# Side-chain changes in a nanobody designed against a rotifer homeobox protein

Target, a homeobox domain-containing protein from Rotaria magnacalcarata (possibly a single domain): MDYYYTSCEFFTQCATVTLRVYLEITNVEKKLTDEQVQYLHEYYTMNQIPEPIEIDAIAKHWNIDDFDLSNWFFSRYMIDRAVEQRRFEAKRIAA

Starting nanobody, numbered sequentially: QVQLQESGGGLVQAGGSLRLSCAASGSTSGIDAMGWYRQAPGKLRELVAAITSNGLTLYADSVKGRFTISRDNAKNTVYLQMNSLKAEDTAVYYCNALAKEGGRYYMYWGQGTQVTVSS

A model of the two together, with the target as the first chain:
């Protein structure tokens, strides 16, 4: 038997998971320079969702753990989904 | 609705390997991400690994370098290859899926599969 939360948003009702993605961003950024952090945010804004091979190339260039970089992009992607859902709920309540 | 079916759990010696599978069925077009969580007795369920429909991955620090998540989009199936298993990996492993339906994201869970790592 499958179950689900019909009124539960992934990031709202699963607070542990939501906190996990914000903590992951912070944890990865602690390992980077301010310039590298700025580059990641600009890269994400312009390119949105990099292919895995592009993530590997950046990690190799910076000589950093590609798992950390992939975790950063995954978490950044999930934050955008949380923002999208909050905008949807705000419009539904206002209507 | 999305239904999730896990398989591949069992008993394995420390240092060994195991591969978990999770097949999604039902209304799968909205699936945005799939992943694996695990729960040991008396502990909170924790994220192990996840993958988005476009291939972005996340791994818990405790498993990176040992576990690999992958996805077969044609089959709506995700896999967790678990290598160099340790006693602390003993848990019930749950597949989950994040799906967008009618403008909202919902989380679906499988029934779970037991992984037991013996010394």
């Amino acid at each position: 038997m499958d179950y689900y939360y019909t009124s539960c948003e992934f990031f709202t009702q699963c607070a542990t998971v939501t906190l996990r993605v914000y903590l992951e961003i912070t944890n990865v950024e602690k390992k980077l320079t301010d310039e590298q952090v700025q580059y990641l945010h600009e890269y994400y804004t312009m390119n949105q969702i990099p292919e895995p091979i592009e993530i590997d190339a950046i990690a190799k260039h910076w000589n950093i753990d590609d798992f950390d970089l992939s975790n950063w992009f995954f978490s950044r992607y999930m934050i955008d989904r949380a923002v999208e859902q909050r905008r949807f709920e705000a419009k539904r309540i206002a209507a | 609705q999305v239904q999730l079916q896990e398989s591949g759990g069992g008993l394995v010696q420390a240092g060994g390997s195991l591969r978990l599978s999770c097949a999604a069925s039902g209304s799968t077009s909205g699936i945005d991400a799939m992943g694996w969580y695990r729960q040991a007795p008396g502990k909170l369920r924790e994220l192990v690994a996840a993958i988005t429909s476009n291939g972005l991955t996340l791994y818990a620090d405790s498993v990176k370098g040992r576990f690999t998540i992958s996805r077969d989009n044609a089959k709506n199936t995700v896999y967790l290859q678990m290598n160099s298993l340790k006693a602390e990996d003993t848990a019930v492993y749950y597949c989950n899926a994040l799906a967008k339906e009618g403008g909202r994201y919902y989380m679906y869970w499988g029934q779970g599969t037991q992984v037991t790592v013996s010394s």

All structures and effects described here are model predictions, untested by experiment.

## 1. Candidate at position 105

Next to the starting design, the first incumbent, the p.Tyr105Gly variant is predicted to bind worse. In CDR3, Tyr105 lies against target Arg81 and Gln85, hydrogen-bonding to the former and, through a backbone bond, to the latter. The variant cannot be placed reliably, plausibly because glycine removes the ring and loosens the loop.

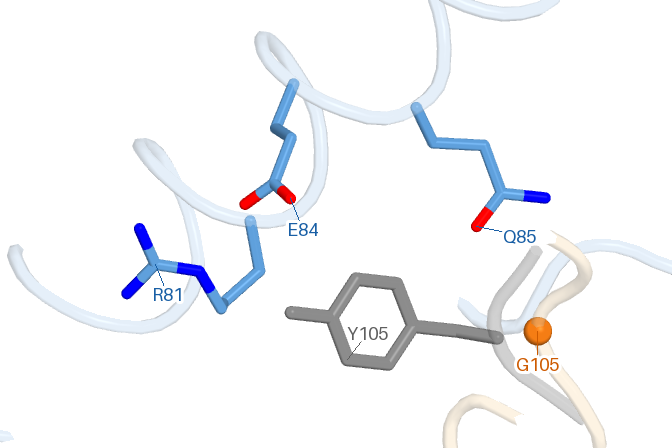
The p.Tyr105Gly change overlaid on the incumbent's pose, with the old side chain gray, the new residue orange and target Arg81, Glu84 and Gln85 blue. Throughout, dashed lines are the polar contacts of just the one model drawn; the discussion ignores those that don't recur across predictions.

## 2. Candidate at position 100

When p.Lys100Ser is applied, contact with the target should weaken. Lys100 in CDR3 forms a salt bridge with target Glu84, which short, neutral serine cannot reproduce. That loss may matter here, although the variant's binding geometry is uncertain.

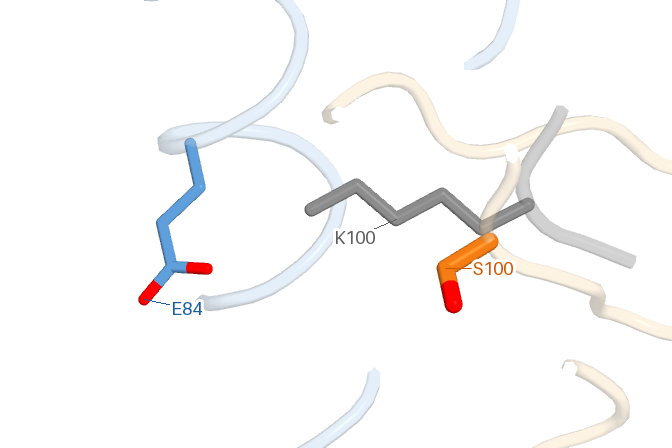
The p.Lys100Ser change with target Glu84.

## 3. Candidate at positions 32, 54 and 98

With p.Asp32Thr + p.Asn54Arg + p.Leu98Gln, the binder is expected to grip the target less well. Originally, Asp32 (CDR1) hydrogen-bonds to target Tyr77, Asn54 (CDR2) touches target Ile49, and Leu98 (CDR3) meets target Met78. Arginine and glutamine may suit those nonpolar partners poorly, but no dependable pose emerges and the effects cannot be separated.

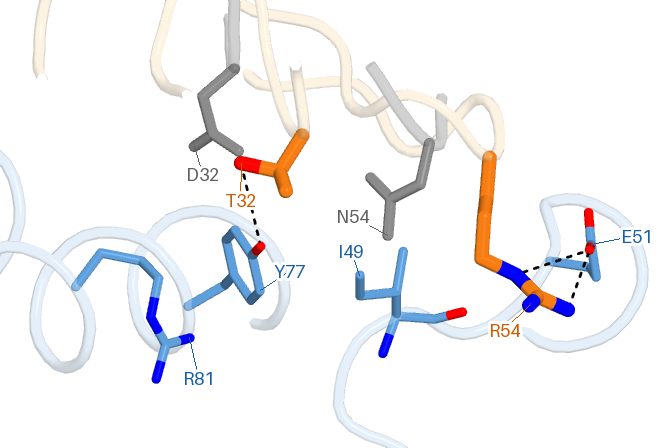
The p.Asp32Thr + p.Asn54Arg changes with target Ile49, Glu51, Tyr77 and Arg81.

## 4. Candidate at position 59

Placing p.Tyr59His in the binder likely makes it a far better binder than the incumbent, which it replaces. Like tyrosine, histidine at this CDR2 position rests against target Phe67 and keeps a backbone hydrogen bond with target Asn71. The smaller ring may fit more comfortably, but the unchanged contacts do not explain the gain.

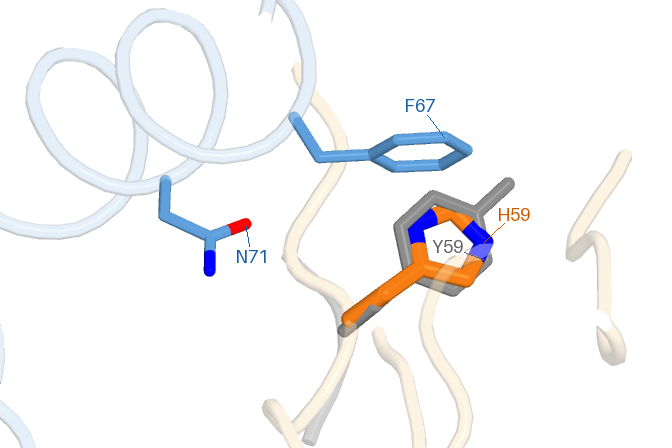
The p.Tyr59His change with target Phe67 and Asn71.

## 5. Candidate at positions 32, 106 and 107

With p.Asp32Asn + p.Tyr106His + p.Met107Pro included, the binder is predicted to outbind the incumbent, and all three changes carry forward. Asn32 only grazes target Tyr77, which now hydrogen-bonds to binder Asn54 instead. In CDR3, Tyr106 had touched target Glu9, while Met107 touched target Phe10 and paired backbones with target Cys8; neither replacement makes steady contact.

The binder also loses the Lys100 salt bridge and the hydrogen bond from Tyr105 to target Arg81. Proline might help by stiffening the loop, but the contacts leave the improvement unexplained and no single change can be credited.

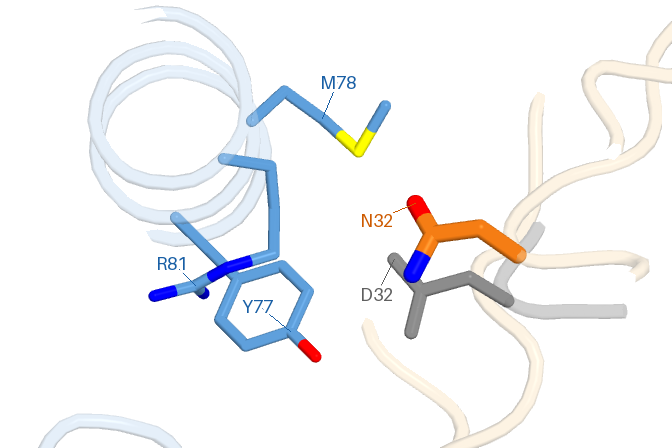
The p.Asp32Asn change with target Tyr77, Met78 and Arg81.

## 6. Candidate at position 58

Next to the incumbent, the p.Leu58Gly variant is predicted to bind far worse. Leu58 in CDR2 sits against target Asn71 and Phe74. Glycine leaves no side chain to cover that aromatic ring, which may be why the model finds no reliable pose.

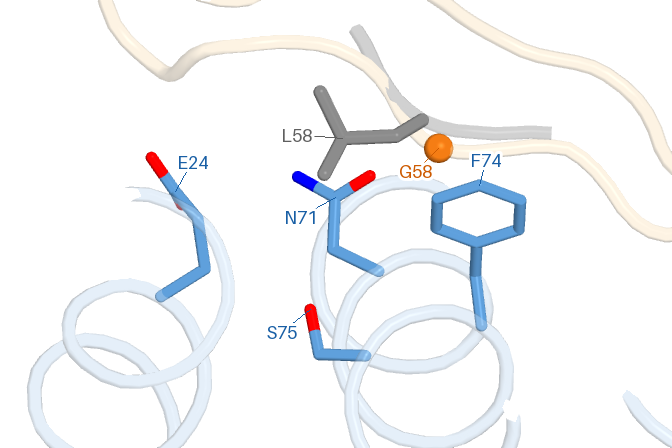
The p.Leu58Gly change with target Glu24, Asn71, Phe74 and Ser75.

## 7. Candidate at positions 56, 58 and 105

When p.Leu56Val + p.Leu58Glu + p.Tyr105Phe is applied, contact should weaken sharply. Leu56 in CDR2 nestles among target Ile49, Phe73, Phe74 and Tyr77. Valine has less reach, glutamate brings charge to the Phe74 contact of binder position 58, and phenylalanine drops the Tyr105 hydroxyl. Any of these could contribute, and the variant's placement is unresolved.

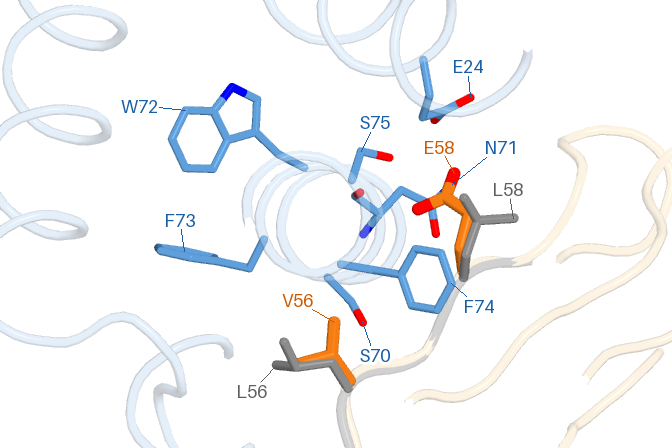
The p.Leu56Val + p.Leu58Glu changes overlaid on the incumbent's pose, with target Glu24, Asn71, Phe73 and Phe74 among the residues drawn.

## 8. Candidate at position 56

With p.Leu56Met, the binder is expected to grip the target less well. Methionine keeps target Ile49, Phe73 and Tyr77 but trades Phe74 for Pro50. The hydrogen bond to target Tyr77 passes from binder Asn54 to Asn32, and binder Tyr37 reaches target Val17. Leucine's branched shape seems to fill this hydrophobic patch better than a flexible, unbranched chain.

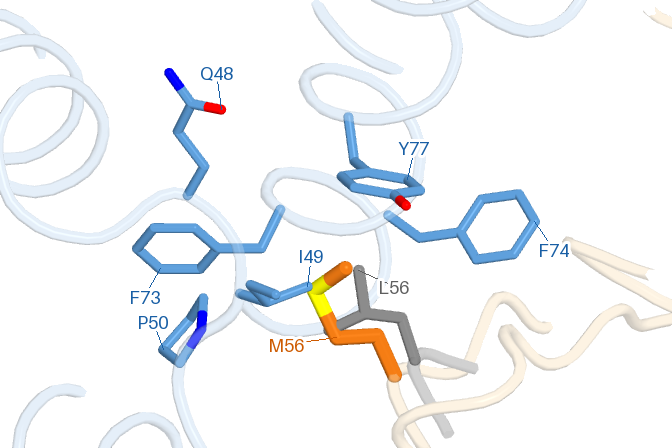
The p.Leu56Met change with target Ile49, Pro50, Phe73, Phe74 and Tyr77.

## 9. Candidate at position 57

Introducing p.Thr57His likely gives a far poorer binder than the incumbent. Thr57 in CDR2 hydrogen-bonds to target Ser70 through both backbone and side chain, whereas histidine merely brushes target Ser70, Asn71 and Phe74. The bulkier ring apparently disrupts a close polar fit, and the restored salt bridge between binder Lys100 and target Glu84 does not compensate.

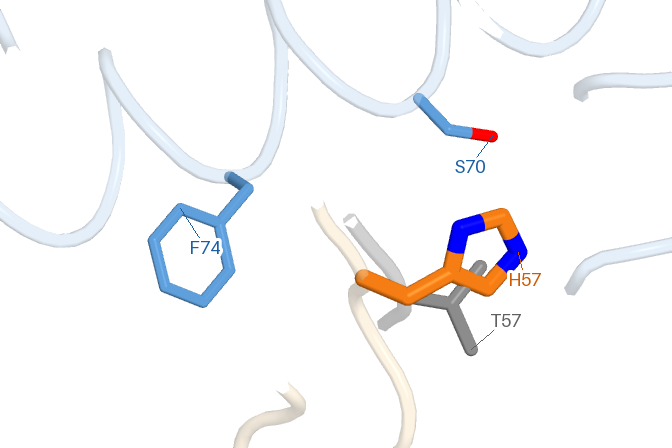
The p.Thr57His change with target Ser70 and Phe74.

## 10. Candidate at positions 33, 103 and 104

With p.Ala33Gly + p.Gly103Trp + p.Arg104Leu included, the binder is predicted to fall far short of the incumbent. All three original residues make only marginal contact, as does Gly33. In CDR3, Trp103 now leans on target Phe88, and Leu104 on target Gln85, Phe88 and Glu89. However, the pose shifts and binder Tyr105 loses its backbone hydrogen bond with target Gln85, suggesting that the added packing costs fit elsewhere.

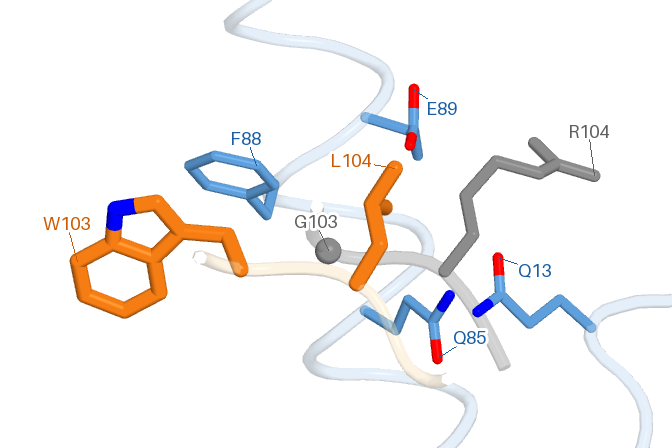
The p.Gly103Trp + p.Arg104Leu changes with target Gln13, Gln85, Phe88 and Glu89.

## 11. Candidate at position 107

Next to the incumbent, the p.Pro107Ser variant is predicted to bind about equally well. Proline has no steady partner, serine only skims target Gln13 and Cys14, and binder Lys100 regains its salt bridge. Proline's rigidity thus appears dispensable, although the incumbent is retained.

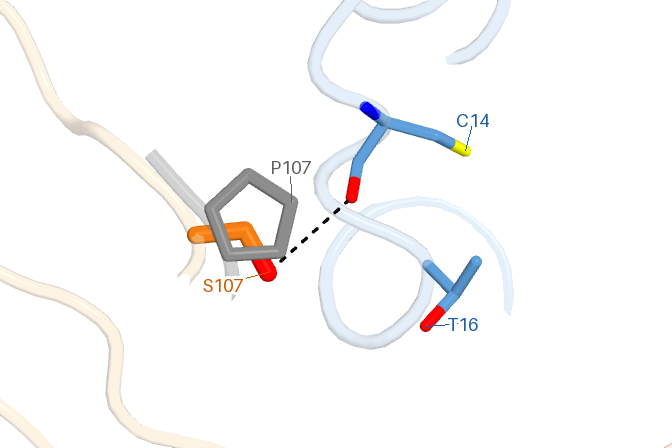
The p.Pro107Ser change with target Cys14 and Thr16.

## 12. Candidate at position 59

When p.His59Glu is applied, contact should weaken greatly. Glutamate replaces the ring lying against target Phe67 with a negative charge, near acidic target Asp68, and no trustworthy pose results. Since tyrosine and histidine both support a defined pose, the site probably prefers a ring, ideally a compact one.

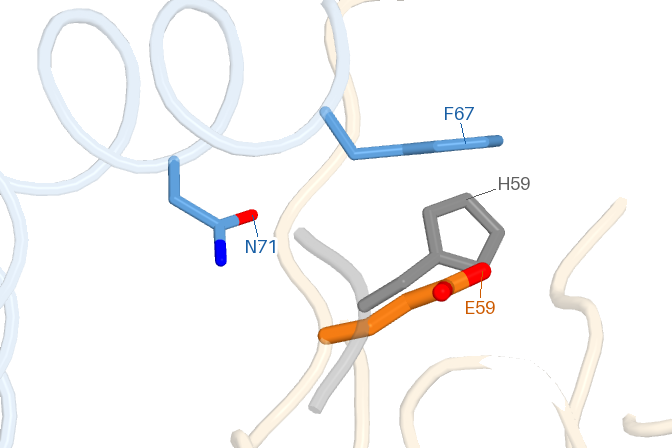
The p.His59Glu change with target Phe67 and Asn71.

## 13. Candidate at positions 32, 52 and 104

With p.Asn32Glu + p.Thr52Phe + p.Arg104Glu, the binder is expected to grip far worse. Asn32 and Arg104 are peripheral, whereas Thr52 in CDR2 fits against target Phe74 and Tyr77. Phenylalanine may crowd that spot, and binder Glu104 could repel target Glu89. With the pose uncertain, neither explanation can be singled out.

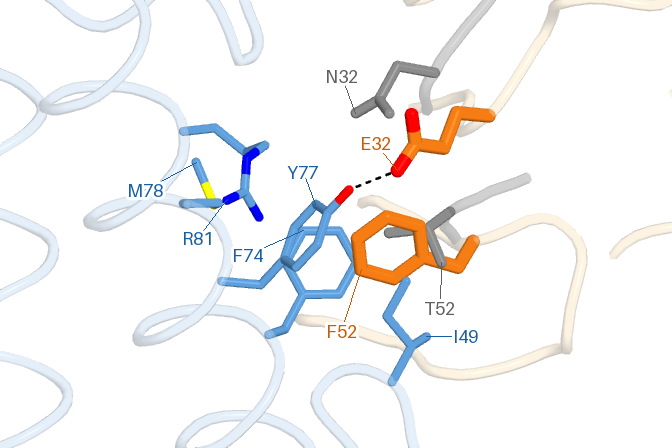
The p.Asn32Glu + p.Thr52Phe changes with target Ile49, Phe74, Tyr77, Met78 and Arg81.

## 14. Candidate at positions 58, 59 and 105

Combining p.Leu58Gly + p.His59Tyr + p.Tyr105Trp likely yields a far poorer binder than the incumbent. The candidate cannot be positioned convincingly. It repeats the damaging glycine of candidate 6 and undoes the change in candidate 4, so it says little about a larger ring against target Arg81.

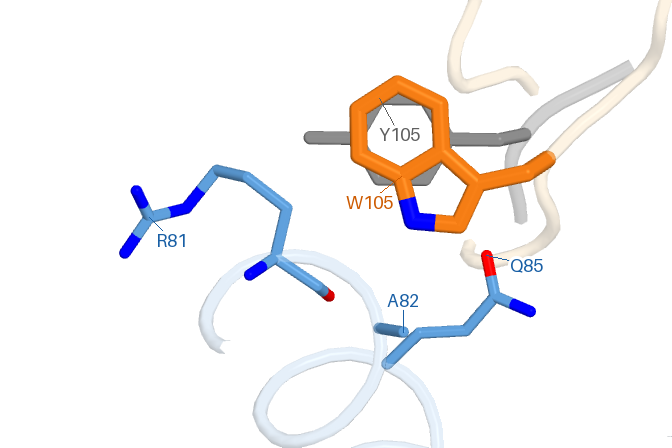
The p.Tyr105Trp change overlaid on the incumbent's pose, with target Arg81, Ala82 and Gln85.

## 15. Candidate at positions 57, 98 and 103

With p.Thr57Val + p.Leu98Val + p.Gly103Asn included, the binder is predicted to underperform the incumbent badly. Leu98 and Gly103 make only glancing contact. Valine matches the shape of Thr57 but lacks the hydroxyl that bonds to target Ser70. That loss is a plausible cause, though it is not isolated and the geometry remains unsettled.

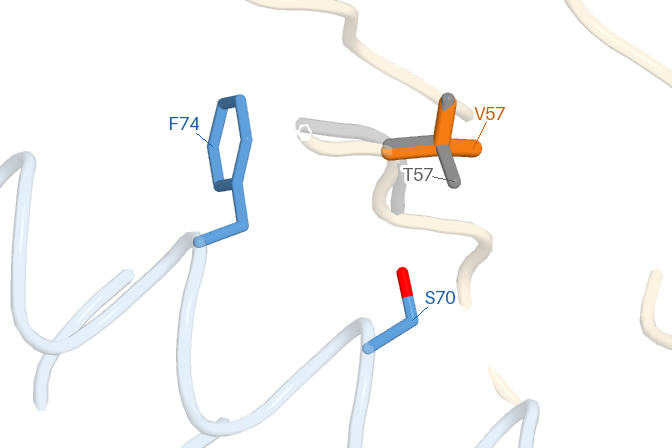
The p.Thr57Val change with target Ser70 and Phe74.

## 16. Candidate at position 104

Next to the incumbent, the p.Arg104Ala variant is predicted to bind about as well, and it is not carried forward. Arginine only brushes target Gln85 and Glu89. Alanine settles against target Phe88, while target Glu84 gains a salt bridge with binder Lys100 and a hydrogen bond with binder Tyr105. The arginine seems unnecessary, and the new contacts bring no net benefit.

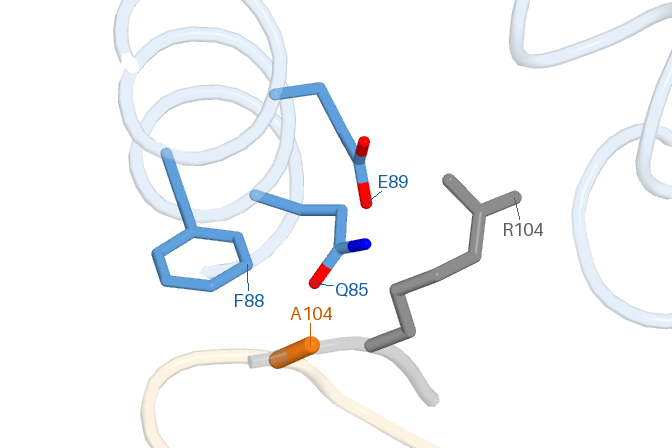
The p.Arg104Ala change with target Gln85, Phe88 and Glu89.

## 17. Candidate at positions 58, 102 and 103

When p.Leu58Gln + p.Gly102Lys + p.Gly103Arg is applied, contact should weaken severely. Glutamine puts a polar amide where leucine covers target Phe74, and two CDR3 glycines with little or no target contact become long cations. No credible pose is found. The result fits a need for hydrophobic bulk at binder position 58, although the loop changes may contribute.

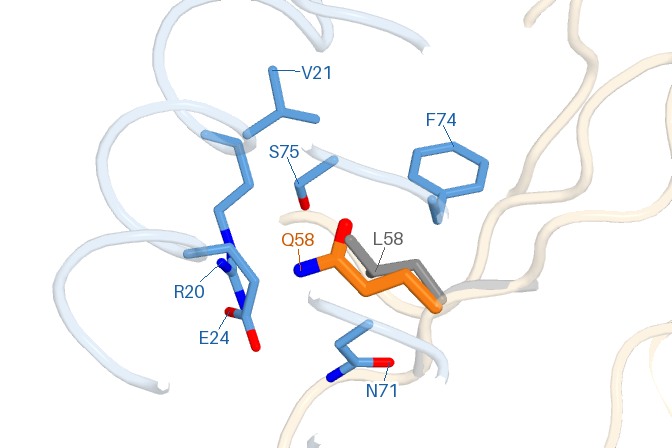
The p.Leu58Gln change overlaid on the incumbent's pose, with target Glu24, Asn71, Phe74 and Ser75 among the residues drawn.

## Best design and target preferences

The best design is candidate 5, which carries p.Asp32Asn + p.Tyr59His + p.Tyr106His + p.Met107Pro. It is predicted to bind far better than the starting nanobody, with moderate confidence in the modelled interface.

Final sequence: QVQLQESGGGLVQAGGSLRLSCAASGSTSGINAMGWYRQAPGKLRELVAAITSNGLTLHADSVKGRFTISRDNAKNTVYLQMNSLKAEDTAVYYCNALAKEGGRYHPYWGQGTQVTVSS

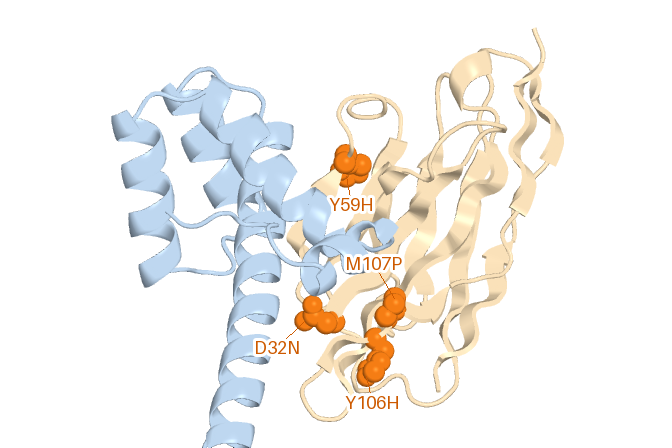
The final complex, with the target pale blue, the binder pale orange and side chains that differ from the start as orange spheres.

The predictions favor an interface carried by CDR2. Binder Ala50, Thr52, Leu56 and Leu58 cover the hydrophobic patch formed by target Ile49, Phe73, Phe74 and Tyr77, with branched leucine preferred at 56 and hydrophobic bulk at 58. Position 57 appears to need a small hydroxyl-bearing side chain for target Ser70, and position 59 a compact ring against target Phe67.

Around this core, binder Asn54 hydrogen-bonds to target Tyr77, framework Lys64 pairs with target Asp65 and Asp68, and Tyr105 supplies a ring against target Arg81. Binder positions 104 and 107 tolerate small replacements.

The predictions disfavor glycine at 58, histidine at 57 and negative charge at 59. Less certainly, they also argue against polar residues at 58, bulk at 52, and large hydrophobic residues at the CDR3 tip, where extra contact accompanies a displaced pose.